# A minibinder against a Priestia DUF3450 protein

The binder covers a long, mostly helical surface of the DUF3450 domain-containing protein from Priestia, where charged side chains mingle with hydrophobic ones. All structures and binding outcomes here come from computation, with no measurement behind them.

Target sequence: MKENNIKNLEYEIIKKHEKLFVKKLDLESEANRLMLEINLLDAQHTLHKVNQLNRQIDDIISEMDYLKQALEAISKIYQSIPNFTTAVDFKRNLTEFS

Starting minibinder, 86 residues: MEEIEEELERIYELIEAEMEEYERRVEEPEELFEEYEERFADDDPGDYEEREEAFARLEDAFDAKREVFLRMKGLFLEYMELAAEL

Predicted structure:
């Protein structure tokens, strides 16, 4: 794999990871707002909404962790050019998570 | 005093403590996020290593706040489950 193609893939992964982080922060901000407004008399209704947001946040965290692993794999490809199959597999997987 | 009512009082005190801790952790992550957006708005690939280091610090700050949030949510759930036994 040529060095320019590897740099472009790294850049795409970094940008996607940052977009997911911003989406996670938006969801965390809404969950935080709900918890700050929580009333013990109406807590179960609010916690249902927070649980829904937390499930979405957990999905994003899993996707972000996969992207970090992809960046680590790309670093190893710089050290071992014959490991071309690994780079193709990671690119395919990134498309599935997006 | 019944054991359930004593436990509910204990959990309520813990909820109050975590809400105070949560409020103390609101400002720093937001400040780091605003600084990050301003510093790296130009989207320059040449800043790659510096950008990753700054992003890791930002993630750590939000993770710390989220840890408090998760403890607080767990305490509310425990309170509601125990109160339902009364």
């Amino acid at each position: 794999m040529k060095e320019n193609n590897i740099k472009n893939l790294e850049y795409e992964i970094i940008k996607k990871h940052e977009k997911l982080f911003v989406k996670k922060l938006d969801l965390e901000s809404e969950a935080n707002r709900l918890m700050l407004e929580i009333n013990l008399l109406d807590a179960q209704h609010t916690l249902h909404k927070v649980n829904q947001l937390n499930r979405q946040i957990d999905d994003i965290i899993s996707e972000m962790d996969y992207l970090k692993q992809a960046l680590e794999a790309i670093s190893k490809i710089y050290q071992s050019i014959p490991n071309f199959t690994t780079a193709v597999d990671f690119k395919r997987n990134l498309t599935e998570f997006s | 005093m019944e054991e359930i009512e004593e436990e509910l009082e204990r959990i309520y005190e813990l909820i109050e403590a975590e809400m105070e801790e949560y409020e103390r952790r609101v400002e720093e992550p937001e400040e780091l996020f605003e600084e990050y957006e301003e510093r790296f708005a130009d989207d320059d690939p040449g800043d790659y290593e510096e950008r990753e280091e700054a992003f890791a610090r930002l993630e750590d700050a939000f993770d710390a706040k989220r840890e408090v949030f998760l403890r607080m949510k767990g305490l509310f759930l425990e309170y509601m489950e125990l109160a339902a036994e009364l």

Each candidate mutates the incumbent, the best binder so far, and is compared with it.

## The ends of helix 2

Q: How do Tyr48→Met, Lys65→Met and Met80→Ala fare together on the binder's helix 2?

A: The combination is predicted to diminish binding and is dropped. In the incumbent, Tyr48 rests on target Ile14, Met80 meets target Ala43, Gln44 and Leu47, and Lys65 has no steady partner. The candidate cannot be placed reliably on the target, and no single mutation can be blamed.

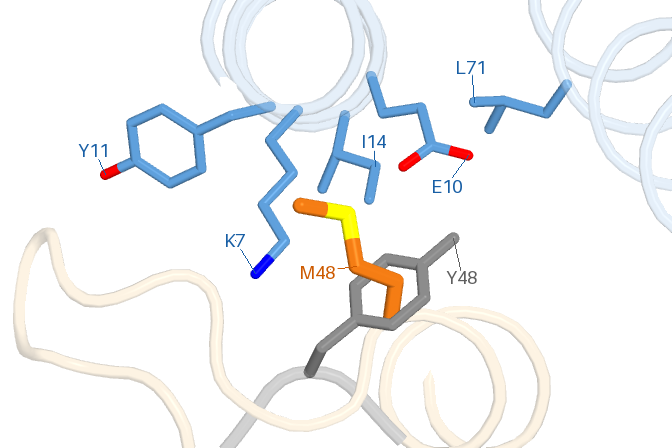
Tyr48→Met near target Glu10, Tyr11 and Ile14, with the old side chain gray, the new one orange and target residues blue. Throughout, dashed lines are the polar contacts of just the one model drawn; only those that persist from model to model count as bonds in the text.

Q: What does adding a hydroxyl through Phe76→Tyr do?

A: It is predicted to be neutral, so Phe76 stays. Late in helix 2, tyrosine keeps phenylalanine's contacts with target Met35 and Ile38 but loses Leu40 and Leu47. New packing elsewhere, including binder Met19 against target Leu36, may compensate.

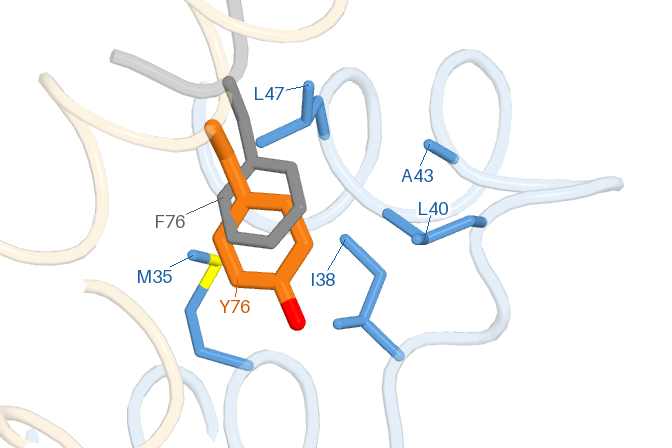
Phe76→Tyr with target Met35, Ile38, Leu40 and Leu47.

## The central patch and helix 1

Q: What follows from Phe62→His, midway along helix 2?

A: Predicted affinity decreases, and the incumbent stands. Phe62 lies against target Phe21 and Leu25. The smaller, more polar histidine may weaken that packing without offering a substitute, though there is no dependable pose to confirm this.

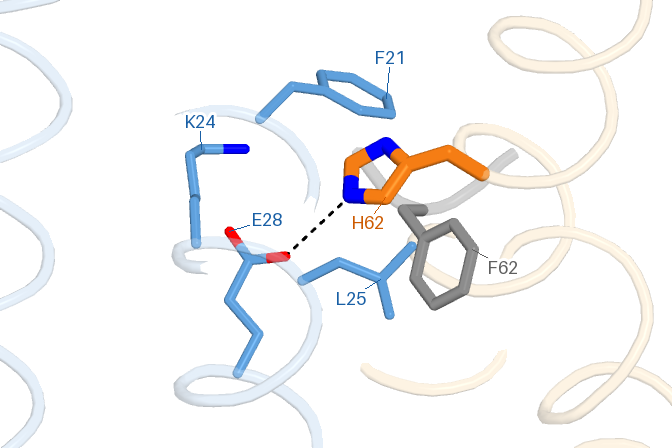
Phe62→His with target Phe21, Lys24, Leu25 and Glu28.

Q: How does Phe33→Met on helix 1 compare?

A: It is expected to hurt binding and is discarded. Phe33 sits against target Val22, whereas the candidate's placement is uncertain. A rigid ring may support this contact better than a flexible chain.

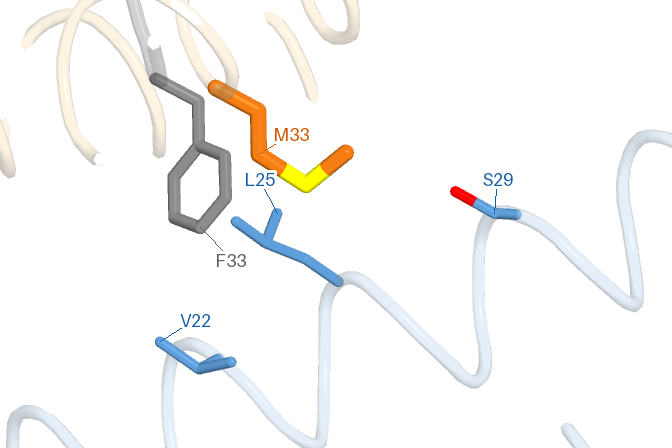
Phe33→Met with target Val22, Leu25 and Ser29.

Q: What happens when Met19→Lys adds a charge to helix 1?

A: It is predicted to boost binding greatly, and this candidate becomes the incumbent. Met19 has no consistent target contact, and Lys19 only grazes target Leu36. The contacts do not explain so large a gain.

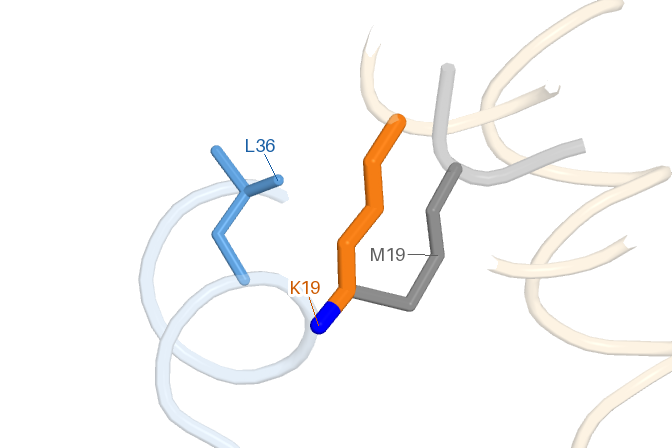
Met19→Lys beside target Leu36.

Q: What is the effect of Phe62→Asp in the central patch?

A: Predicted affinity increases sharply, and Asp62 joins Lys19 in the incumbent. Aspartate still touches target Phe21, gives up Leu25 and forms a salt bridge with Lys24. It sits near the like-charged target Glu28, which now pairs with binder Lys65 instead of Arg66. The new charge pairs plausibly outweigh that repulsion and a lost hydrogen bond between binder Tyr22 and target Asn32.

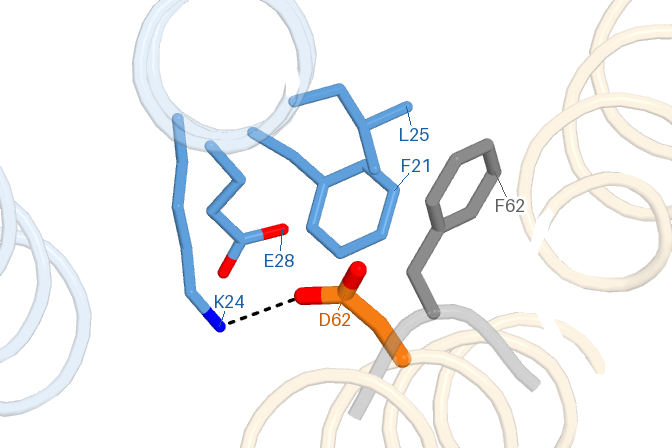
Phe62→Asp with target Phe21, Lys24, Leu25 and Glu28.

## Along the face of helix 2

Q: Does Met72→Phe change the prediction?

A: It is computed to be neutral and is not kept. Met72 brushes target Asn32 and Met35, while the ring settles against Met35. Far away, binder Pro45 loses contact with target Tyr11.

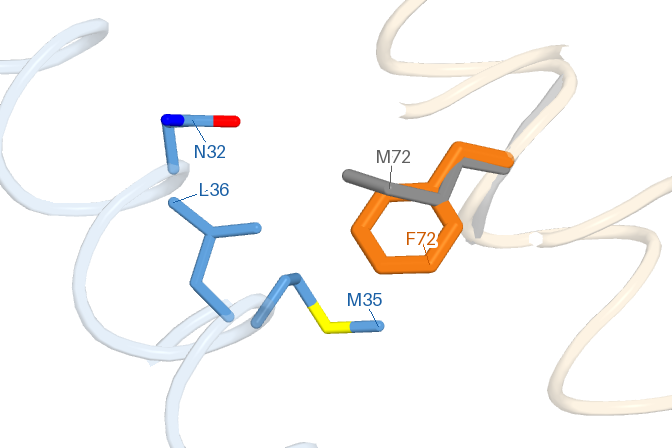
Met72→Phe with target Asn32, Met35 and Leu36.

Q: What about Pro29→Ser on helix 1, with Phe55→Leu and Glu59→Gln on helix 2?

A: Predicted affinity is about unchanged, and none is carried forward. Ser29 loses proline's faint contact with target Leu25. Leu55 covers target His17 and Phe21 as phenylalanine does, and adds Glu18. Gln59 stays on target Phe21 but exchanges a salt bridge to Lys68 for a hydrogen bond to His17, so gains and losses may cancel.

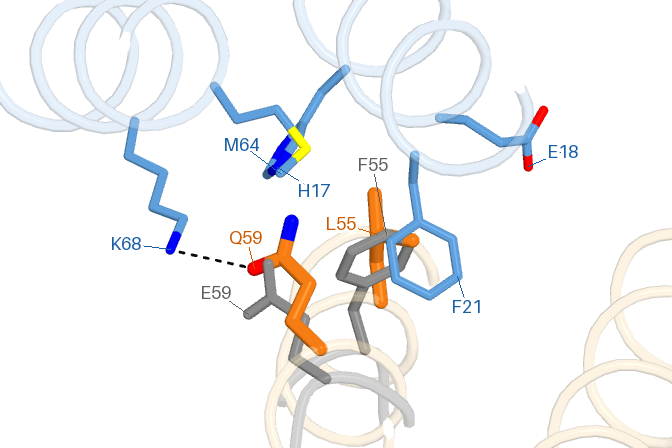
Phe55→Leu and Glu59→Gln with target His17, Glu18, Phe21 and Lys68.

Q: How does Asp62→Gln, from an acid to a longer amide, fare?

A: It is computed to be unfavorable, so Asp62 remains. Glutamine keeps target Phe21, reaches Leu25 and hydrogen-bonds to Glu28. However, the salt bridge to target Lys24 disappears, as does that between binder Lys65 and target Glu28. Charge pairing appears to matter more here than extra packing.

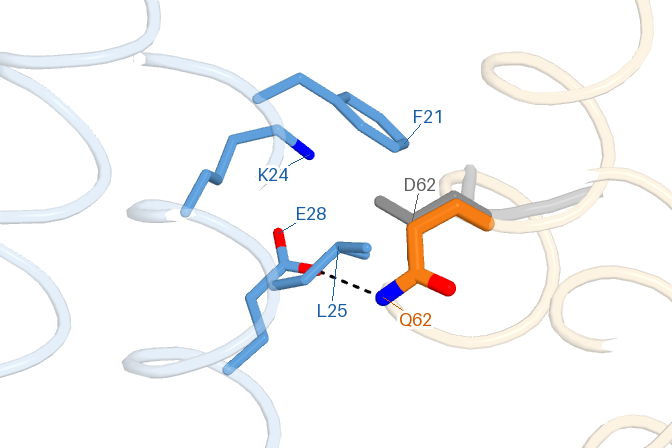
Asp62→Gln with target Phe21, Lys24, Leu25 and Glu28.

Q: What comes of shrinking a side chain with Phe55→Thr?

A: The mutation is predicted to be neutral, leaving the incumbent in place. Phenylalanine lies against target His17 and Phe21, while threonine scarcely reaches His17. The ring seems dispensable, perhaps because neighboring binder residues also cover target Phe21.

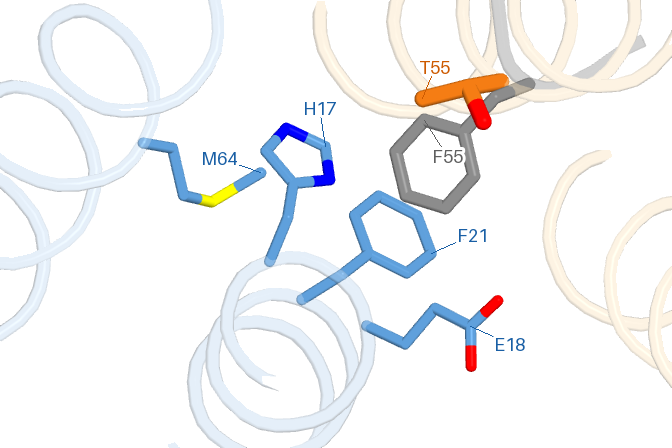
Phe55→Thr with target His17, Glu18, Phe21 and Met64.

Q: How do the bulkier Leu58→Phe, Lys65→Trp and Phe76→Trp perform together?

A: They are predicted to be deleterious and are set aside. Position 58 still meets target Phe21. Trp65 contacts target Glu28 and hydrogen-bonds to Asn32, but forfeits lysine's salt bridge to Glu28. Trp76 retains most of its hydrophobic patch while losing target Met35. Either loss could matter, but this candidate cannot separate them.

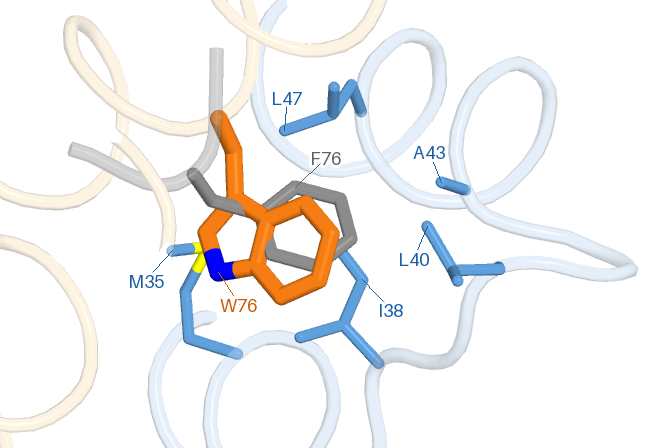
Phe76→Trp with target Met35, Ile38, Leu40, Ala43 and Leu47.

## The rim and its charged residues

Q: What results from Ile11→Leu on helix 1, plus Glu67→Ala and Met72→His on helix 2?

A: The set is expected to help binding, and all three enter the incumbent. Positions 11 and 67 have no steady target contact before or after. His72 rests against target Met35, which methionine only skims, while binder Pro45 loses target Tyr11. The firmer contact may contribute, but no mutation can take individual credit, and Phe72 makes a similar contact without benefit.

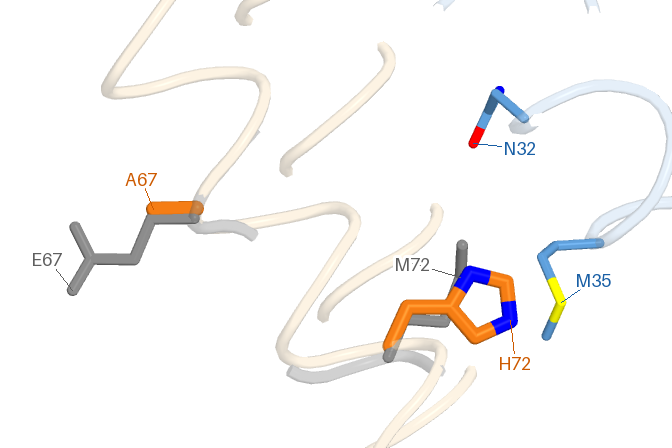
Met72→His and Glu67→Ala with target Asn32 and Met35.

Q: Where does Glu59→Trp on helix 2 lead?

A: Predicted affinity holds roughly level, and Glu59 is retained. Tryptophan keeps target Phe21 and adds Lys24, Ile61 and Met64, at the cost of the salt bridge to Lys68. Broader packing seems to repay the lost charge pair and no more.

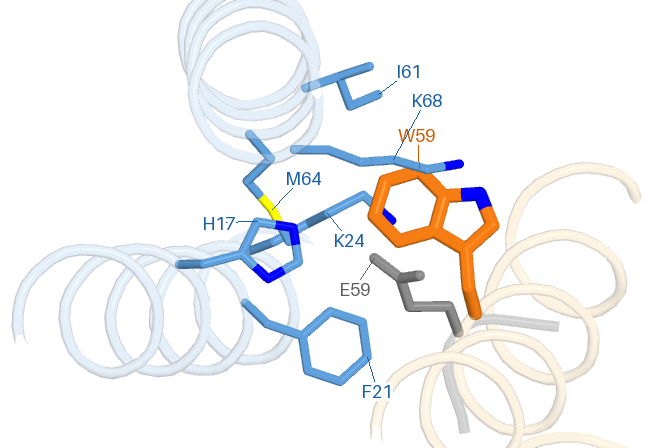
Glu59→Trp with target Phe21, Lys24, Ile61, Met64 and Lys68.

Q: What does Leu70→Arg do farther along that helix?

A: It is expected neither to help nor to hurt, so Leu70 stays. Leucine lightly touches target Asn54, and arginine finds no lasting partner. Nearby, binder Arg66 shifts from target Asn54 and Ile57 to a salt bridge with Glu28, apparently an even trade.

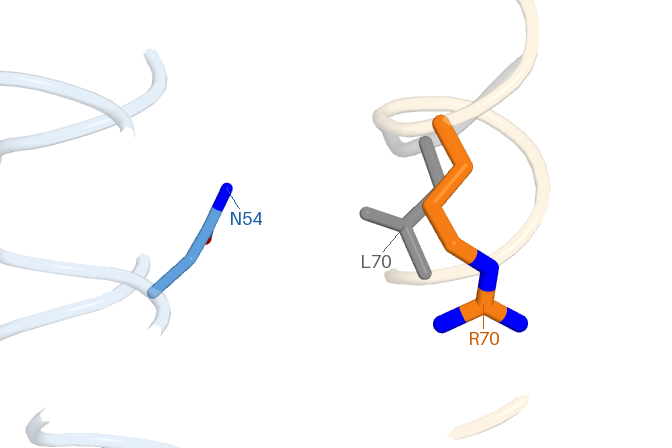
Leu70→Arg beside target Asn54.

Q: How does Arg51→Lys, early in helix 2, turn out?

A: It is computed to be neutral and is not adopted. Arginine leans on target Ile14 and pairs with Glu18, whereas lysine loses both and lies near the positive target Lys15. A new salt bridge from binder Asp43 to that lysine, and a hydrogen bond from binder Glu59 to target His17, may offset this.

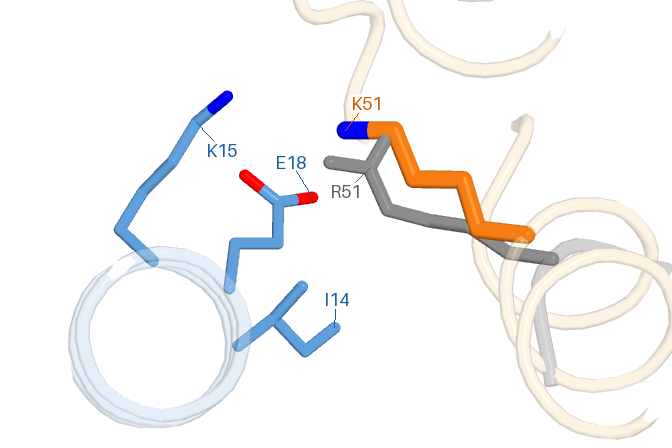
Arg51→Lys with target Ile14, Lys15 and Glu18.

Q: Does Glu30→Asp on helix 1 make a difference?

A: Predicted binding is essentially the same, and the incumbent holds. Both acids make only glancing contact with target Leu25, so shortening the chain probably alters little.

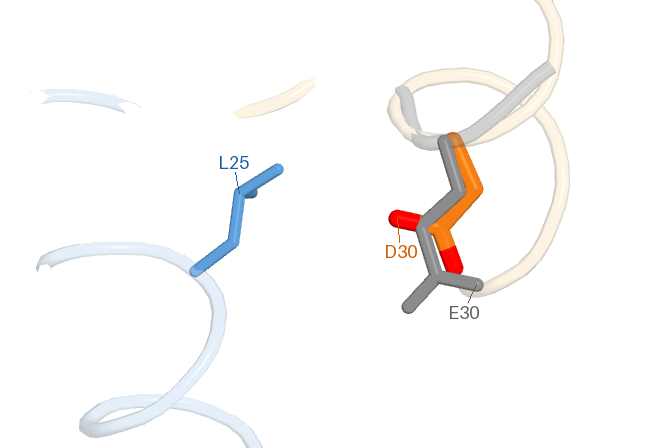
Glu30→Asp beside target Leu25.

## What this target wants from a binder

The best design carries Ile11→Leu, Met19→Lys, Phe62→Asp, Glu67→Ala and Met72→His. It is predicted to bind far better than the starting design, and its interface is modelled with confidence.

Final sequence: MEEIEEELERLYELIEAEKEEYERRVEEPEELFEEYEERFADDDPGDYEEREEAFARLEDADDAKRAVFLRHKGLFLEYMELAAEL

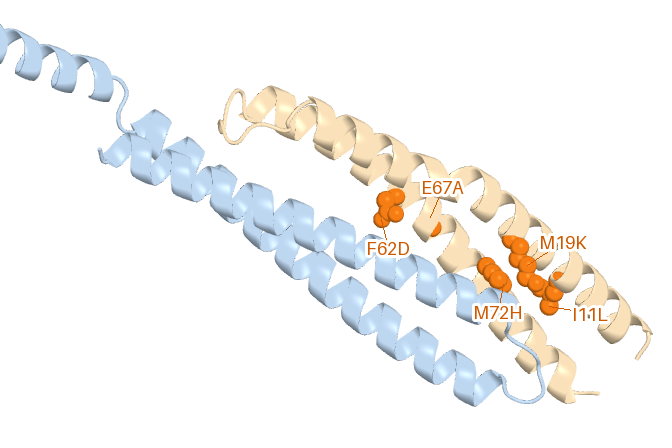
The whole final complex, with the target pale blue, the binder pale orange and side chains that differ from the start as orange spheres.

The predictions favor complementary charges at the center: binder Asp62 facing target Lys24, and binder Lys65 facing target Glu28. They also strongly favor lysine over methionine at binder position 19, beside target Leu36, for reasons that remain unclear.

Around the center, the modelled interface rests largely on aromatic and hydrophobic side chains. Binder Phe33 covers target Phe21 and Val22, and binder Tyr48 meets target Glu10 and Ile14. Binder Phe69, Phe76 and Met80 together cover the patch formed by target Met35, Ile38, Leu40, Leu47 and Val50. Binder positions 30, 51, 55, 59 and 70 tolerate the substitutions tried.

The predictions disfavor histidine or glutamine at binder position 62 and methionine at 33. Both combinations that replace Lys65 also fare worse, although their other mutations may be responsible. Added bulk alone brings no predicted gain, so extra packing should not come at the expense of the central salt bridges.